# Substitutions in a minibinder against an archaeal iron-molybdenum cofactor-binding protein

The target was an iron-molybdenum cofactor-binding protein, or possibly one domain of it, from a Candidatus Bathyarchaeota archaeon.

Target sequence: MRIAIPTEGKRKLSNKVADTFSRTSKFTIVTIKDSKIDSVELISNPGETPERGAGPLAARALKENNVDLVLTGEMGPGAKNILDALNIEIKLVEQGKSVKEVVSPYIESG

The binder was a helical minibinder of 76 residues.

Starting sequence: QRAFLLRLLPKLEDIAEKAGPKMRTDAKILMAVIRNYLADGGREETREFIMAQKEFMHRLAREYPEEYQEYLRFIQ

Folding the sequences together gives this model.
Amino acid sequence: MRIAIPTEGKRKLSNKVADTFSRTSKFTIVTIKDSKIDSVELISNPGETPERGAGPLAARALKENNVDLVLTGEMGPGAKNILDALNIEIKLVEQGKSVKEVVSPYIESG
Amino acid sequence: QRAFLLRLLPKLEDIAEKAGPKMRTDAKILMAVIRNYLADGGREETREFIMAQKEFMHRLAREYPEEYQEYLRFIQ
């Protein structure tokens, strides 16, 4: 399972959930296998810079990166509808929490 | 205009069925953007996304030229 979290920082698990989804600078992508973190990647968000159309570009980048789930503090209805059409699940989480904190429910203790 | 967009949706799906996975993804996104426009009347996302999808637009122009010309008029 591959989880994307909108983030602004250059770190990985310690990055904070960003204030926005479609125009975040990066996505931190956590791959979970057997209830354990298999990898953590950063990708640049092509939706960050265009004056318009951030949602479609962000959604395409996530689908091309085989994202199954987005954990985000914010999601506009237009972007939500696009992710739904791509079969990408969305769950709301608290802004400012770390990537490690928000992915913890998907990891077994120990 | 509304009726035209509803006619466009199955043509986009047809192109997606015949094309590869990347173009299928772009078609699903475009269809969702069109549905967003139909729900709230904004066309800004539709215009910018489609102008960026040159390969998809070439395929649409070849296979459904009337719908392509109507779409060009719609985004003006």

The site on the target spanned two helices and a neighboring loop. One helix presented Pro56, Arg60 and Lys63, the other Gly78, Asn81, Ile82 and Leu86, and the loop Arg52. The binder met this partly nonpolar, partly basic surface with its second and third helices.

All structures and effects on binding described here were computational predictions, not measurements. Each variant was built on the best design so far, called the baseline, and compared with it.

## p.Ala32His

Ala32, in the binder's second helix, rested against target Ile82. Engineered into the baseline, p.Ala32His was predicted to loosen binding greatly. The variant could not be placed reliably on the target. Histidine is much larger and more polar than alanine, and probably did not fit where a methyl group had sufficed.

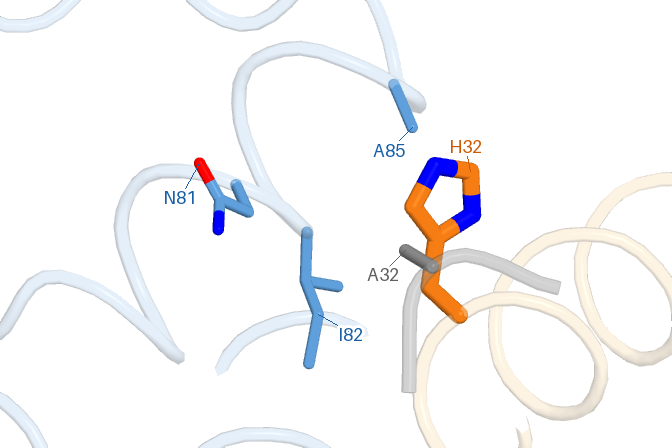
p.Ala32His beside target Asn81, Ile82 and Ala85, with the old side chain gray, the new one orange and target residues blue. In every panel, a dashed line is a polar contact in that particular model; the discussion ignores those that don't recur across predictions.

## p.Ile29Gln + p.Ala32Val + p.Glu48Tyr + p.Gln53Glu

Binder Ile29 lay among target Pro56, Arg60, Ile82 and Leu86, and binder Ala32 met Ile82. From the binder's third helix, Glu48 formed a salt bridge with target Arg52, and Gln53 a hydrogen bond with target Arg60.

As a whole, this variant was expected to bind far less tightly than the baseline. No dependable binding geometry emerged. A polar amide in the nonpolar patch and extra bulk at position 32 were plausible causes, though neither was isolated.

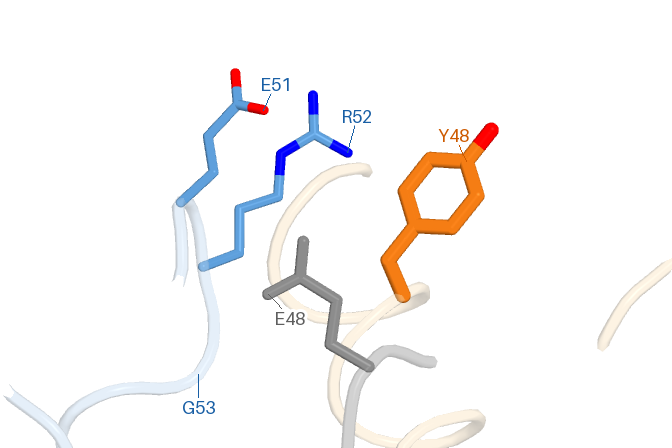
p.Glu48Tyr near target Glu51, Arg52 and Gly53, with the variant laid onto the earlier design's pose.

## p.Phe49Glu

Phe49, in the binder's third helix, leaned on target Pro56. What p.Phe49Glu did to predicted binding was essentially nothing, and the baseline stood. The glutamate still reached Pro56 and also met target Gly53. Its methylene groups may have supplied enough contact, suggesting that the aromatic ring was dispensable.

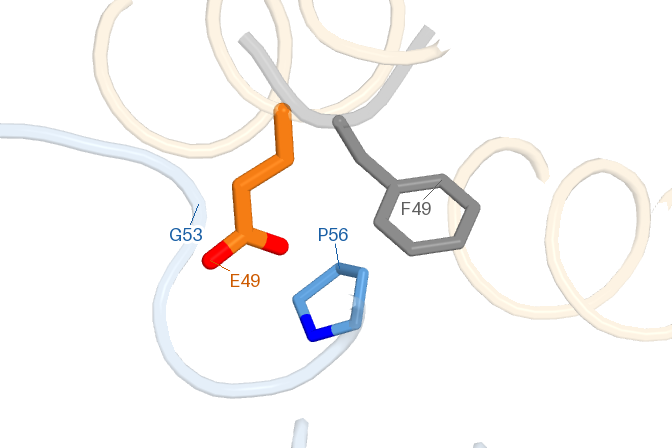
p.Phe49Glu with target Gly53 and Pro56, the old binder laid onto the new pose.

## p.Ile29Val + p.Ala32Ser + p.Phe49Met + p.Gln53Asn

Binder Ile29 and Ala32 covered the patch around target Ile82, while binder Phe49 touched target Pro56 and binder Gln53 bonded to target Arg60. The computed outcome of these substitutions was a less stable complex, and they were dropped.

Binder Val29 kept target Pro56, Ile82 and Leu86 but lost Arg60, which binder Asn53 now only grazed. Binder Ser32 still met Ile82, and binder Met49 touched target Gly53 and Pro56. Binder Asp26 also came near the similarly charged target Glu64. Shorter side chains may have left the interface less well filled, but no single substitution could be blamed.

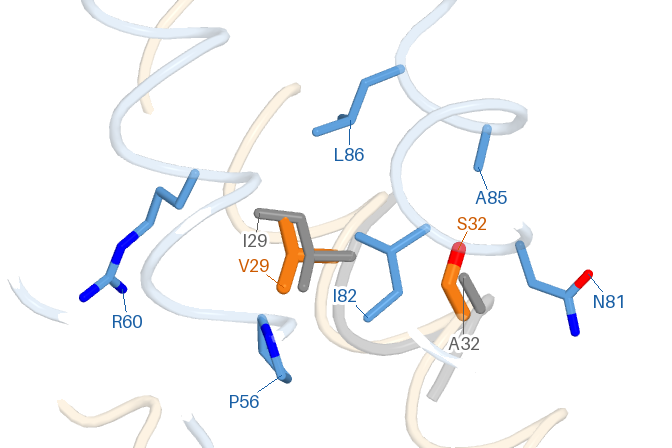
p.Ile29Val + p.Ala32Ser among target Pro56, Arg60, Ile82 and Leu86.

## p.Asp26Leu

Asp26, in the binder's second helix, formed a salt bridge with target Arg60. Introduced into the baseline, p.Asp26Leu was predicted to preserve binding, and it was not adopted. Leucine only brushed the arginine. The bridge apparently contributed little, as is common when charged groups could interact with water instead.

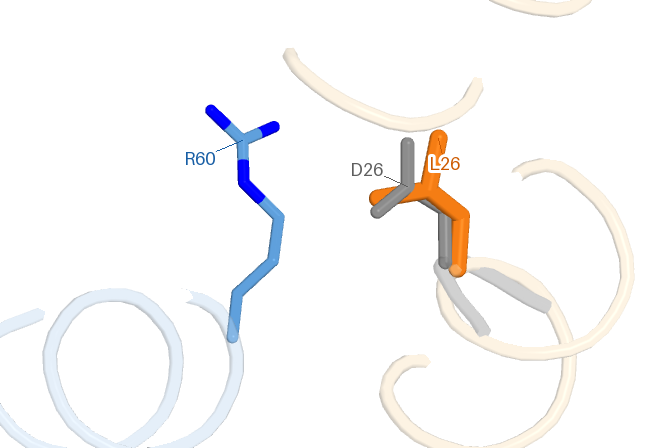
p.Asp26Leu beside target Arg60.

## p.Lys22His + p.Lys28Met + p.Ile29Phe + p.Glu48Arg

Binder Lys22 made slight contact with target Glu64, as did binder Lys28 with target Ala85 and Leu86. Binder Ile29 occupied the nonpolar patch, and binder Glu48 paired with target Arg52.

This variant was expected to bind much less tightly than the baseline. Its position on the target was uncertain. The phenyl ring may have crowded the patch, and the charge reversal may have repelled Arg52, but these effects could not be separated here.

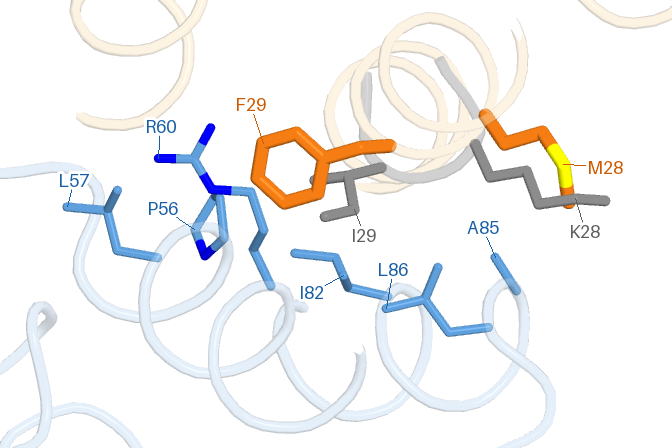
p.Ile29Phe + p.Lys28Met near target Pro56, Arg60, Ile82, Ala85 and Leu86, with the variant laid onto the earlier design's pose.

## p.Thr25Ser + p.Ala32Leu + p.Asn36Asp + p.Glu48Ala

Binder Thr25 lay against target Lys63, binder Ala32 against target Ile82, and binder Glu48 against target Arg52. Binder Asn36 hydrogen-bonded to the target's Asn81 and Gly78 backbone.

What this combination did to predicted binding was reduce it sharply. No trustworthy arrangement of the complex was found. Leucine again enlarged position 32, and aspartate lacks asparagine's ability to donate side-chain hydrogen bonds. Either could have contributed.

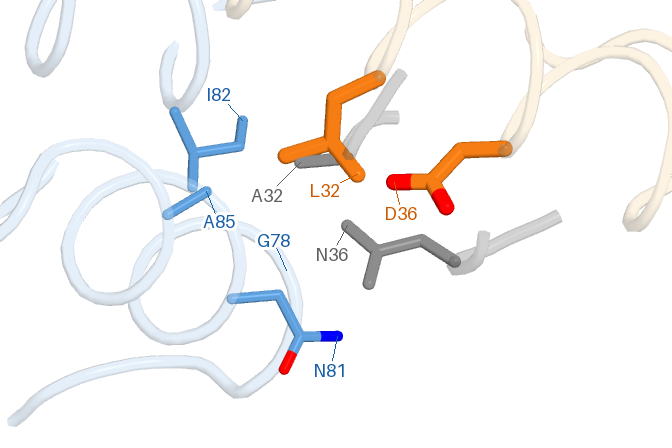
p.Ala32Leu + p.Asn36Asp near target Gly78, Asn81, Ile82 and Ala85.

## p.Ile29Phe

Binder Ile29, nestled among target Pro56, Arg60, Ile82 and Leu86, was now changed by itself. The modelled outcome was a strongly destabilized complex.

Phenylalanine touched the same residues, while target Arg60 lost its hydrogen bond to binder Gln53 and gained a salt bridge with binder Glu55. These contacts did not explain so large a drop. The likely problem was shape, since a flat, rigid ring can touch the same neighbors as isoleucine without fitting between them.

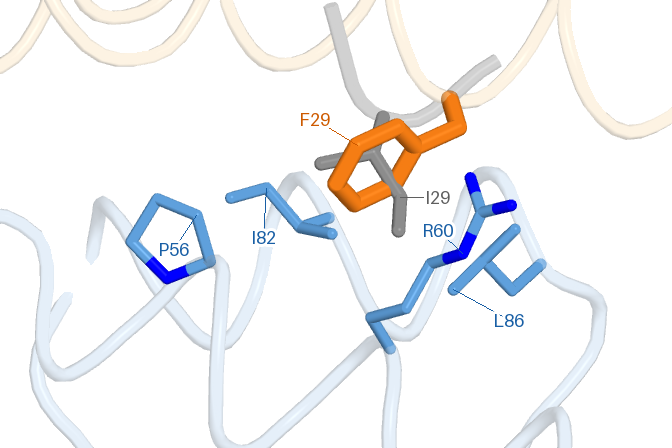
p.Ile29Phe among target Pro56, Arg60, Ile82 and Leu86.

## p.Lys11Arg

Lys11, in the binder's first helix, had no persistent contact with the target. In the baseline background, p.Lys11Arg was predicted to preserve binding, and it was not retained. Arginine also stayed clear of the target. The hydrogen bond from binder Gln53 to target Arg60 disappeared without evident cost, suggesting that it mattered little.

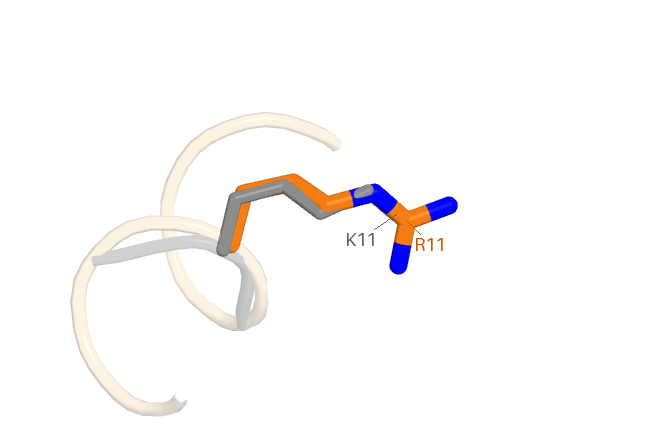
p.Lys11Arg, with no target residue close enough to be drawn.

## p.Glu48Asp + p.Met51Glu + p.Lys54Arg + p.Leu72Tyr

Of these binder residues, only Glu48 engaged the target, through its salt bridge with Arg52. Met51 and Lys54 lay in the third helix and Leu72 in the fourth. This variant was expected to bind far more tightly, and it became the new baseline.

The binder shifted on the target. Its Glu51 now bridged to target Arg52 and lay against target Gly53 and Leu57, while its Asp48 moved onto target Pro56. Binder Glu55 also paired with Arg52, and binder Glu44 with target Arg23. Binder Phe49 left Pro56, Gln53 lost its hydrogen bond, and Tyr72 stayed off the target.

Acidic side chains around the target's basic loop probably outweighed the new proximity of binder Arg54 to target Arg52 and of binder Arg47 to target Arg23. Binder Glu51 was the most suggestive contributor, but the credit belonged to the set.

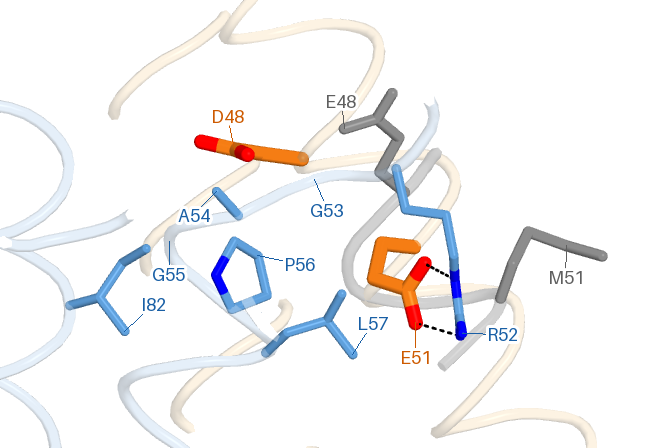
p.Glu48Asp + p.Met51Glu near target Arg52, Gly53, Pro56 and Leu57, with the old binder laid onto the new pose.

## p.Thr25Arg + p.Asn36Ile + p.Arg47Glu + p.Glu51Arg

Binder Thr25 touched target Lys63, and binder Asn36 bonded to target Gly78 and Asn81. Binder Arg47 sat near target Arg23, and binder Glu51 paired with target Arg52.

The effect on predicted binding was a steep reduction, and the variant had no reliable placement. Isoleucine could not make the asparagine's side-chain hydrogen bonds, and both new arginines replaced residues that had faced positive charges. Any relief from removing binder Arg47 was apparently insufficient.

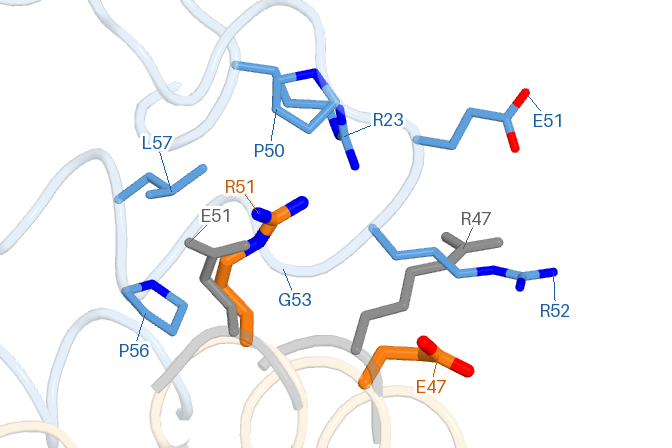
p.Glu51Arg + p.Arg47Glu near target Arg23, Arg52, Gly53 and Leu57.

## p.Ile29Val + p.Asn36Asp + p.Asp48Glu + p.Arg54Tyr

Binder Ile29 and Asn36 held their places in the nonpolar patch and beside target Asn81. Binder Asp48 touched target Pro56, and binder Arg54 lay near target Arg52.

The computed outcome was a much less stable complex, whose geometry was left in doubt. Both p.Ile29Val and p.Asn36Asp had appeared in earlier unfavorable combinations, which cast suspicion on them without proving either responsible.

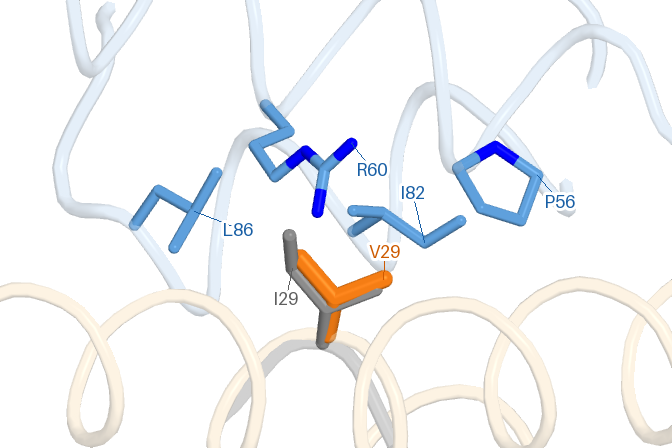
p.Ile29Val among target Pro56, Arg60, Ile82 and Leu86.

## p.Tyr64Asp

Tyr64 sat in a binder loop without lasting target contact. Engineered into the baseline, p.Tyr64Asp was predicted to preserve binding, and it was not kept. Aspartate likewise stayed away from the interface, which probably explained the tolerance. Elsewhere, binder Thr25 reached target Leu86 and binder Glu55 paired with target Arg60, without net benefit.

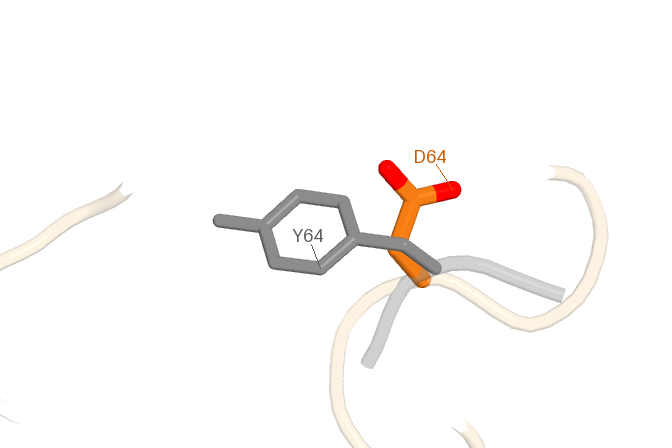
p.Tyr64Asp, with no target residue near enough to be shown.

## p.Val33Ser

Val33, in the binder's second helix, rested on target Ile82. Taken alone, p.Val33Ser was expected to bind about as tightly as the baseline, which remained in place.

Serine only skimmed target Pro56 and Ile82. Several charged contacts rearranged, with binder Glu44 losing target Arg23 and binder Glu55 gaining target Arg60. Although close to binder Ile29 and Ala32, this position seemed much less demanding.

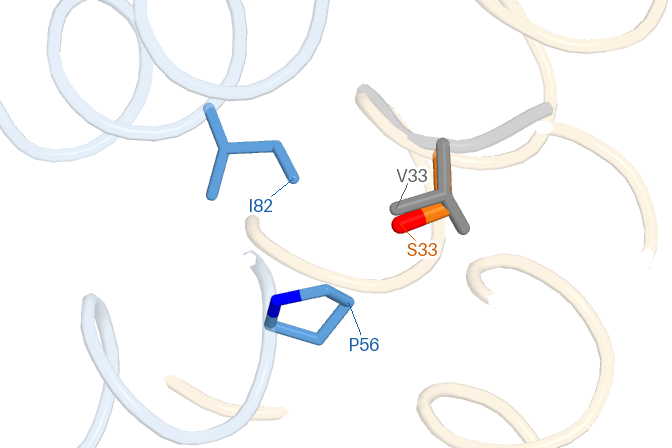
p.Val33Ser beside target Pro56 and Ile82.

## p.Glu55Met

Glu55, in the binder's third helix, formed a salt bridge with target Arg52. What p.Glu55Met did to predicted binding was improve it, and the variant became the baseline.

Methionine settled against target Pro56 and Arg60. Its flexible, nonpolar side chain probably suited the proline ring and the arginine's aliphatic stem, while binder Glu51 still supplied a partner for target Arg52. Binder Thr25 also gained target Leu86, and binder Arg47 met target Glu51. The improvement came despite binder Glu44 losing its bridge to target Arg23 and binder Asp26 approaching target Glu64.

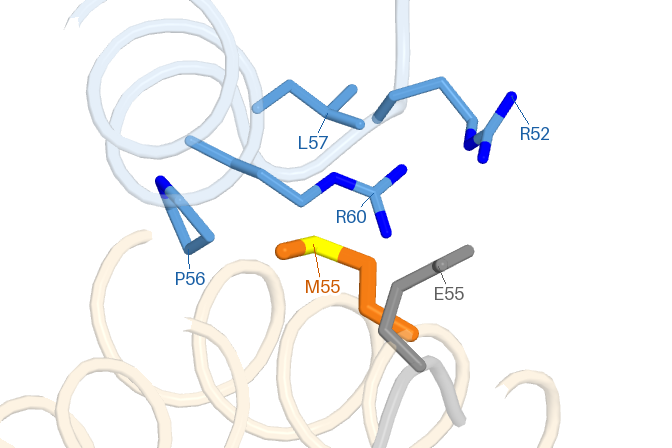
p.Glu55Met among target Arg52, Pro56, Leu57 and Arg60.

## p.Asp48Glu + p.Glu51Arg + p.Ala52Gly + p.Met55Ala

All of these binder residues touched target Pro56. Binder Met55 also met target Arg60, while binder Glu51 bridged to target Arg52, contacted Leu57 and hydrogen-bonded to the Gly53 backbone.

The modelled outcome was a greatly destabilized complex, and the variant was discarded. The binder shifted, its Glu48 moved to target Pro50, and its Arg51, Gly52 and Ala55 all lost hold of the target. Binder Phe49 returned to target Pro56, and binder Glu45 reached target Arg52. Charge reversal and lost nonpolar surface probably disengaged this stretch of helix, though their shares were unknown.

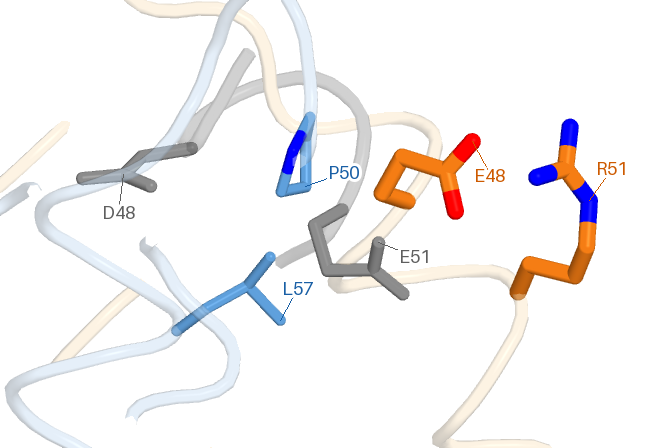
p.Glu51Arg + p.Asp48Glu near target Pro50 and Leu57, with the old binder laid onto the new pose.

## The resulting design

The best design carried p.Glu48Asp + p.Met51Glu + p.Lys54Arg + p.Glu55Met + p.Leu72Tyr. It was predicted to bind far better than the starting design, with a confidently modelled interface.

Final sequence: QRAFLLRLLPKLEDIAEKAGPKMRTDAKILMAVIRNYLADGGREETRDFIEAQRMFMHRLAREYPEEYQEYYRFIQ

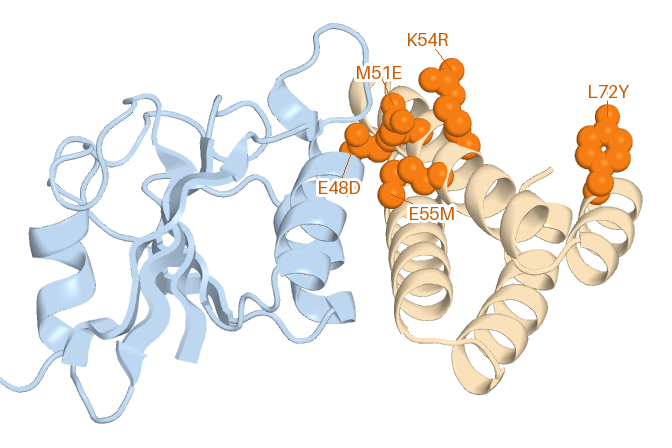
The whole final complex, with the target pale blue, the binder pale orange and side chains that differ from the start as orange spheres.

## What the predictions favored

On the binder's second helix, the predictions favored isoleucine at position 29, fitted among target Pro56, Arg60, Ile82 and Leu86, and a small alanine at position 32 against Ile82. An amide at binder position 36 suited target Gly78 and Asn81, although it was only ever replaced in combinations.

On the third helix, they favored glutamate at position 51 facing target Arg52, also on evidence from combinations, and methionine at position 55 over target Pro56 and Arg60. The short binder residues Asp48 and Ala52 completed the cover of Pro56. Binder positions 11, 26, 33, 49 and 64 tolerated the substitutions tried singly, and salt bridges were not uniformly valuable.

The clearest things to avoid were bulky rings at binder positions 29 and 32. Less directly, the predictions argued against losing the amide at position 36, placing a positive charge at position 51, or trimming the side chains that covered target Pro56.